The target was a lipid/polyisoprenoid-binding YceI-like domain-containing protein from Paracoccaceae: MSRIFLSLVFLVSTLLAAHAKPVRYLLEANKSSVGFVYHFNGAPTKGTMPVTSADLTIDFAALHKTTVRISLNVRKARAGFIFATQALREKSVLDVANHPQIRFSSTKVSRTATGARVVGMVTIRGVTNPLTLNAVFYRQKGSAPKDLSKLSILLTGSISRLAFGAAGYPKLVGDRIDLRILARIRQME

The starting design was a 90-residue helical minibinder: MSEVLEKIKEMLKIVRAIVKDEEAVERNERELEEGAKNDPDKWYQYALGMLAYGKNKAKEAGGKIGERNMKELEIEEEDMNEAYKILKAQ

The site on the target combined helical residues I82, F83, Q86 and A87, strand residues F40 and T45, and loop residues including N41, F81, E90, Y169 and L172. The binder laid its third helix across this largely nonpolar surface, while its first two helices approached the target's F83.

All structures here, and the effects of every substitution, came from computer models rather than measurement. Each design altered the binder and was compared with the parent, the best design up to that point.

## Design 1: A52I

A52I caused a large predicted loss. A52, in the binder's third helix, had rested against the target's Y169, and with isoleucine the binder could not be placed reliably. The branched side chain probably needed more room than the ring allowed.

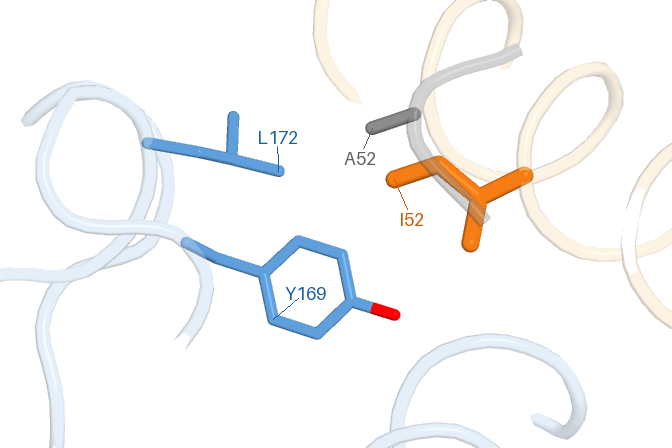
A52I near the target's Y169 and L172, with the old side chain gray, the new one orange and target residues blue. In every panel, a dashed line is a polar contact in that particular model; the discussion ignores those that don't recur across predictions.

## Design 2: A52S and N56L

With A52S and N56L, the modelled interface deteriorated sharply, leaving no dependable pose. Both original residues had touched the target's Y169, and N56 had hydrogen-bonded to its E90. Leucine cannot make that bond, and serine brought polarity beside the ring, so either could have been responsible.

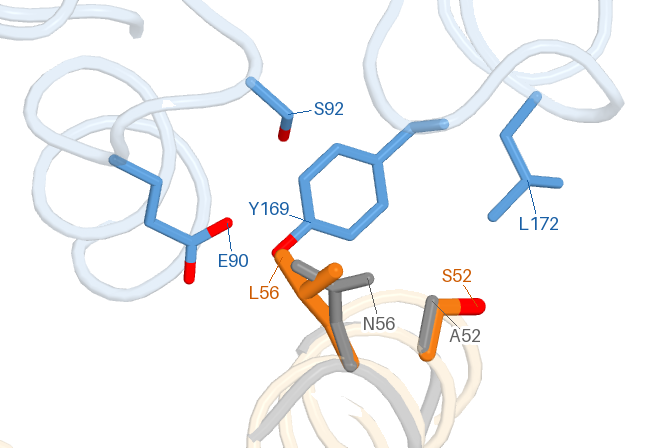
A52S and N56L, laid onto the earlier design's pose, near the target's E90, Y169 and L172.

## Design 3: A24I and N56W

A24I with N56W was predicted to weaken binding greatly. The binder's position became uncertain. A24, in its second helix, had touched the target's F83, while N56 had sat by the target's E90 and Y169. Both substitutions added bulk, and tryptophan in place of a small amide seemed the harder to accommodate.

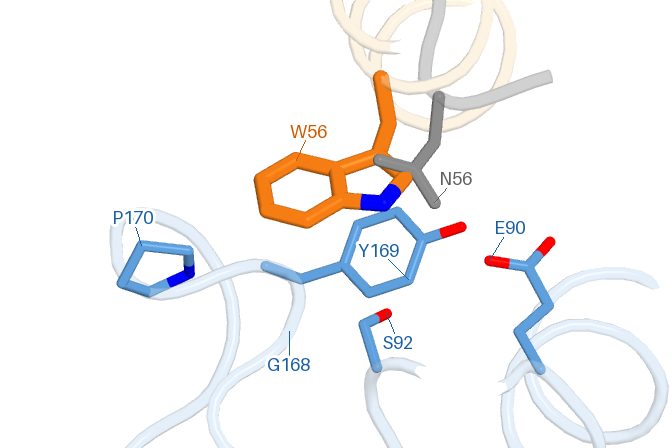
N56W near the target's E90, S92, Y169 and P170.

## Design 4: L48N and E60M

A large predicted loss followed L48N and E60M, with no trustworthy complex. Methionine removed the binder's negative charge near the target's E90, in principle a relief. But L48 had nestled among the target's F40, N41 and L172, and a polar asparagine probably suited that mostly oily patch poorly.

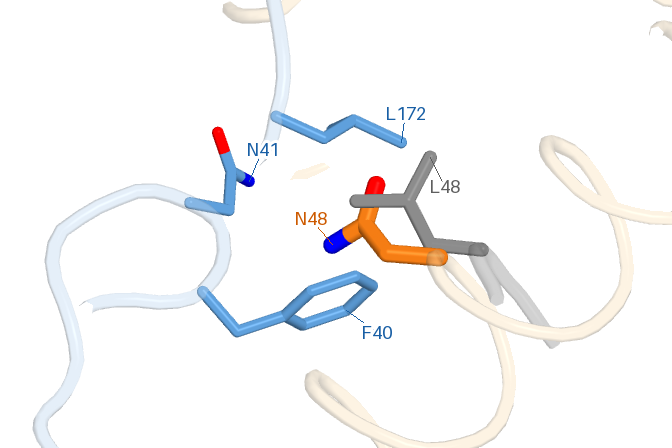
L48N near the target's F40, N41 and L172.

## Design 5: A24V

A24V improved the modelled interface greatly and became the parent. Where alanine had touched the target's F83, valine reached its I82 and Q86. The binder's Y46 gained contact with F83 as V19 and N28 lost theirs, and its D21 gave up a hydrogen bond to Q86. A little more nonpolar bulk apparently seated the second helix better against the target's helix.

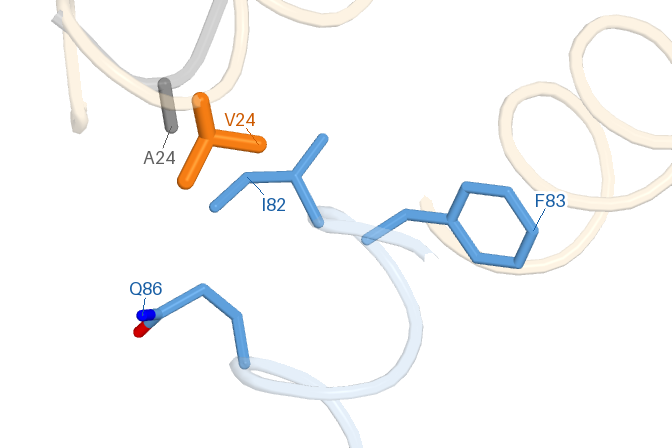
A24V near the target's I82, F83 and Q86.

## Design 6: G49H and M50F

G49H and M50F together produced a large predicted loss. In the binder's third helix, G49 had only grazed the target's F40 and F83, and M50 had brushed F83. With rings at both positions, no convincing pose emerged, suggesting that light contact had not meant spare room.

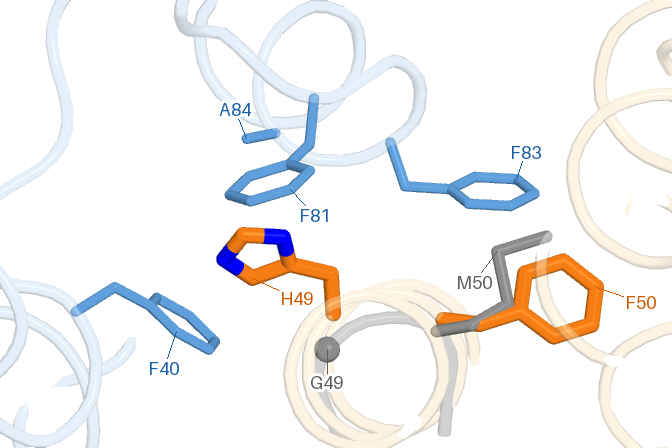
G49H and M50F near the target's F40, F81 and F83.

## Design 7: N28S and E34D

N28S with E34D gave a predicted gain, and both were carried forward. N28 had touched the target's I82, whereas serine met its F83. The binder's V15, V19 and V24 also closed around that ring, while Y46 left it. Position 34 had no lasting target contact before or after. The smaller serine may have let the ring settle between the first two helices, though its effect was not isolated.

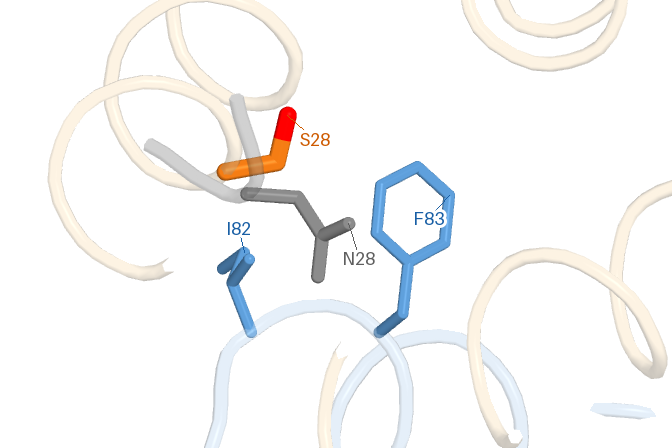
N28S near the target's I82 and F83.

## Design 8: E31D and A52I

The modelled interface deteriorated severely with E31D and A52I, and the pose became unreliable. The binder's E31 had lain against the target's F81 and I82, hydrogen-bonding to the I82 backbone, which a shorter aspartate might not reach. However, A52I, beside the target's Y169, had already caused a comparable loss alone.

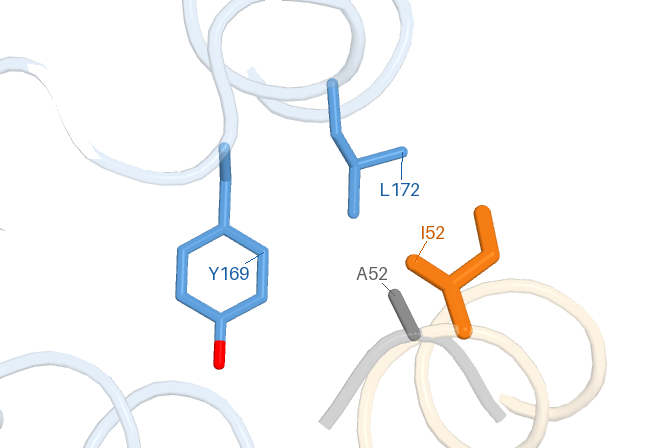
A52I near the target's Y169 and L172.

## Design 9: Q45A and Y53M

Q45A and Y53M were predicted to weaken binding substantially. No credible placement remained. The binder's Q45 had touched the target's F40 and F81 and hydrogen-bonded to T45, while its Y53 had spanned the target's F83, Q86, A87 and E90. Alanine lacks the amide and methionine the broad ring, so either loss might have mattered.

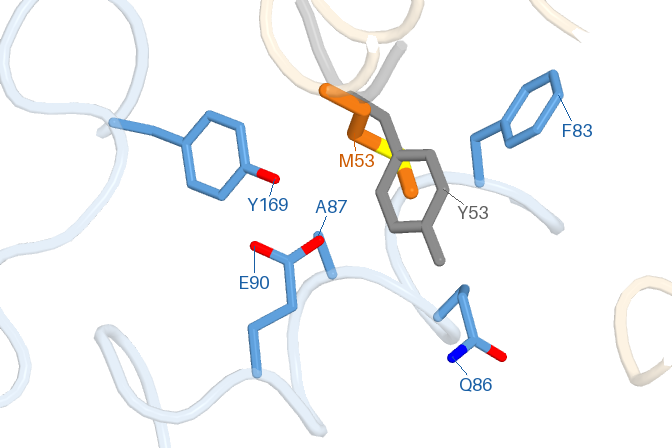
Y53M near the target's F83, Q86, A87 and E90.

## Design 10: V24I

V24I left the modelled interface essentially unchanged, and valine stayed. Isoleucine kept the contacts with the target's F83 and Q86 but lost I82. The position thus tolerated either branched side chain, which pointed to N56W as the likelier problem in design 3, although the parents differed.

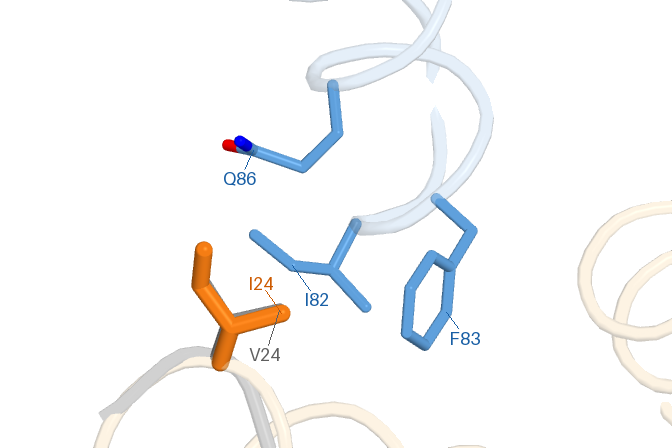
V24I near the target's I82, F83 and Q86.

## Design 11: R27E

R27E made little predicted difference and was not kept. Both side chains leaned from the binder's second helix onto the target's I82. The binder's E23 gained I82 and Y46 gained F83, while V15, V19 and S28 lost F83. Since the charge could be reversed, the carbon stem probably supplied the useful contact.

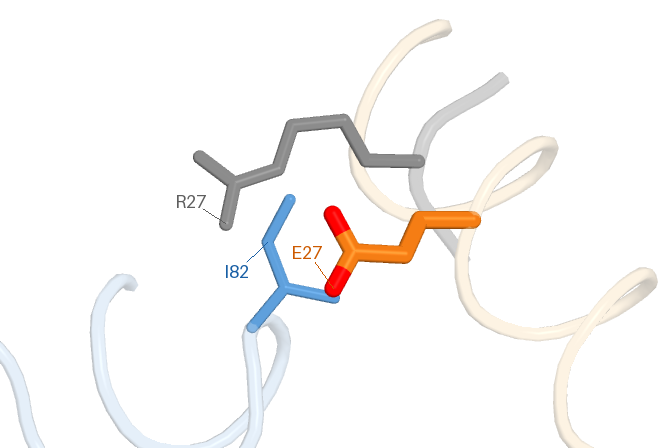
R27E beside the target's I82.

## Design 12: V19Y

V19Y brought a steep predicted loss. Like valine, tyrosine touched the target's F83 from the binder's first helix. Farther away, though, the binder's Q45 lost both its hydrogen bond to the target's T45 and its contact with F81, and K57 no longer lay against the target's E90. The larger ring may have shifted the whole binder.

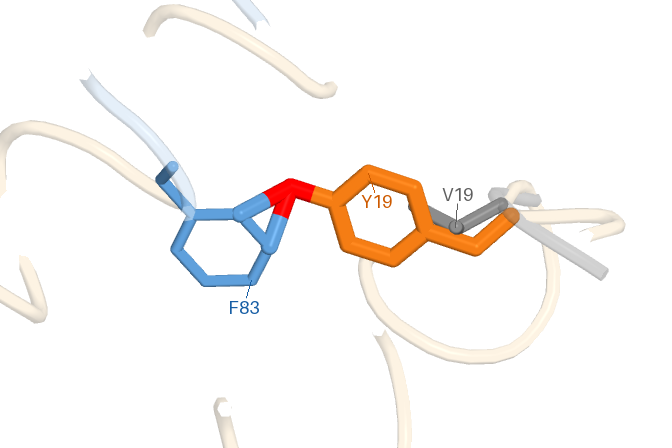
V19Y beside the target's F83.

## Design 13: E31Q and Y46F

With E31Q and Y46F, the modelled interface deteriorated greatly. Glutamine kept the hydrogen bond to the target's I82 backbone but lost F81, while phenylalanine kept F81 and added F83. The binder's V15, Q45 and L48 lost their links to the target's F83, T45 and F40, respectively, and its R27 came near the target's similarly charged R78. Removing a charge and a hydroxyl evidently disturbed the wider fit, though their shares were unclear.

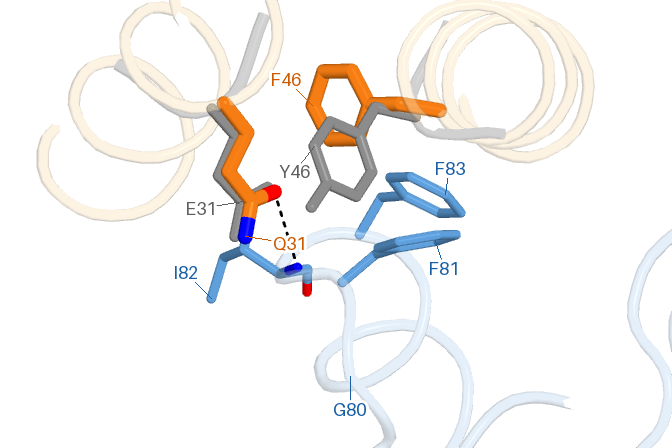
E31Q and Y46F near the target's F81, I82 and F83.

## Design 14: R27K and W43F

R27K and W43F were predicted to strengthen binding, and this design became the parent. Lysine touched the target's I82 as arginine had, and neither ring at binder position 43 engaged the target steadily. The binder's V24 lost I82, and K57 kept its salt bridge to the target's E90 with less packing. These contacts did not explain the gain.

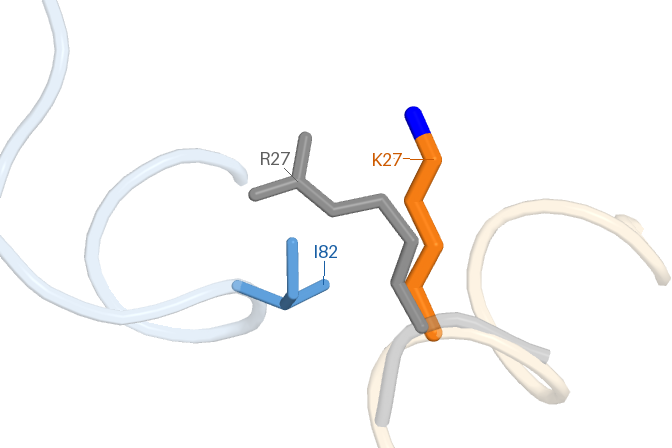
R27K beside the target's I82.

## Design 15: L48M

A large predicted loss came with L48M. Leucine had fitted against the target's F40, N41 and L172, but methionine only skimmed L172. The binder's V15 and V24 also lost the target's F83 and Q86, respectively. Being nonpolar was apparently not enough here, and leucine's branched shape seemed to matter.

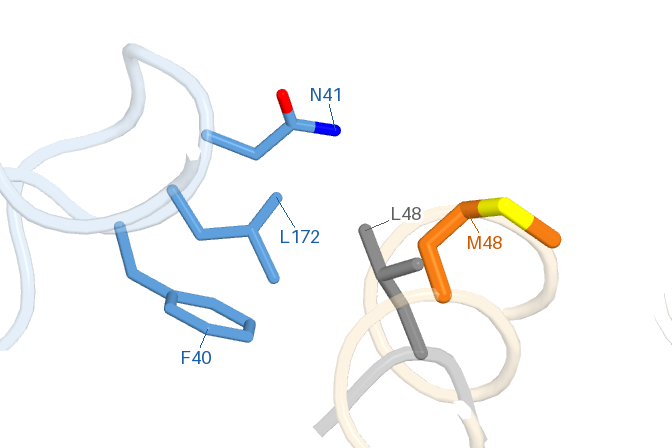
L48M near the target's F40, N41 and L172.

## Design 16: K27V and Y46I

The modelled interface deteriorated with K27V and Y46I. Valine still touched the target's I82, and isoleucine its F81. The binder's V24 regained I82, but L48 lost the target's L172. Isoleucine may have covered F81 less well than tyrosine, though the shorter residue at 27 could also have contributed.

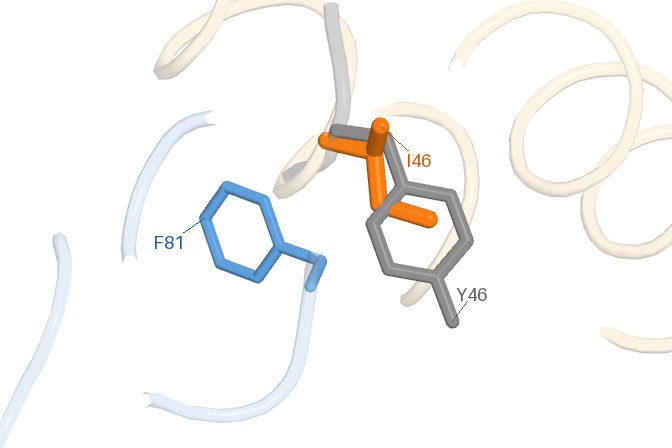
Y46I beside the target's F81.

## Design 17: L48F and N56Y

L48F with N56Y was predicted to weaken binding severely. Phenylalanine lost leucine's contacts, apart from a glancing one with the target's N41. Tyrosine reached the target's Y169, P170 and L172 but lacked the hydrogen bond that N56 by then made to Y169. Among other shifts, the binder's Q45 lost the target's F40, and Y53 met Y169 as A52 left it. The added bulk probably pushed the third helix out of place.

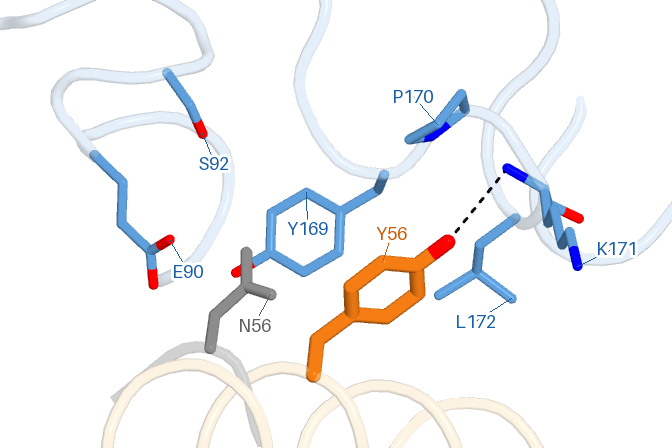
N56Y near the target's E90, Y169, P170 and L172.

## Design 18: Y46F and A52D

Y46F and A52D led to a large predicted loss and an unresolved pose. The binder's Y46 had touched the target's F81, and its A52 the target's Y169. Aspartate put a charge where a methyl group had met the ring, a plausible cause, although Y46F had also featured in an earlier loss.

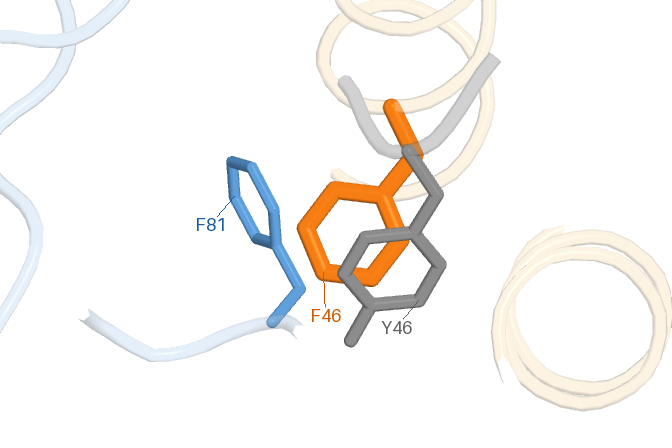
Y46F beside the target's F81.

## The resulting binder

The best design overall was design 14, carrying A24V, R27K, N28S, E34D and W43F, with a confidently modelled interface and a large predicted gain over the start: MSEVLEKIKEMLKIVRAIVKDEEVVEKSERELEDGAKNDPDKFYQYALGMLAYGKNKAKEAGGKIGERNMKELEIEEEDMNEAYKILKAQ

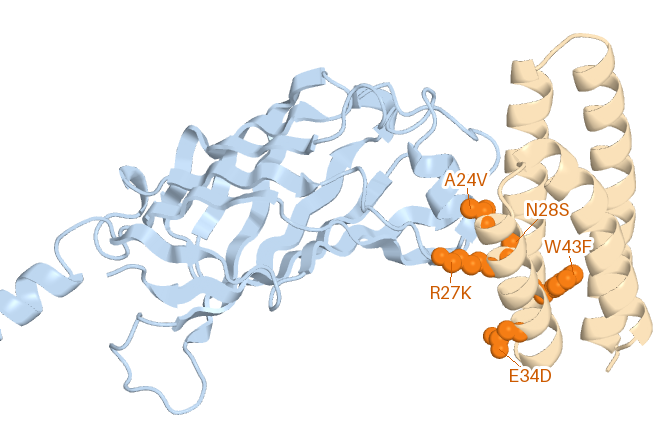
The final complex, with the target pale blue, the binder pale orange and side chains differing from the start as orange spheres.

For this target, the predictions favored compact binder side chains around its I82 and F83: valine at 15 and 19, valine or isoleucine at 24, and probably serine at 28. Position 27 accepted a long side chain of either charge, while E31 supplied a hydrogen bond to the target's backbone.

Along the binder's third helix, they favored leucine at 48 against the target's F40, N41 and L172, and alanine at 52 against its Y169. They also favored keeping the amides of Q45 and N56 for hydrogen bonds and the tyrosines at 46 and 53 for broad contact, although these were changed only in pairs. K57 provided a salt bridge to the target's E90.

The changes to avoid, by these predictions, were replacing L48, making position 52 larger or polar, and introducing a bulky ring at 19 or, less certainly, at 49, 50 or 56.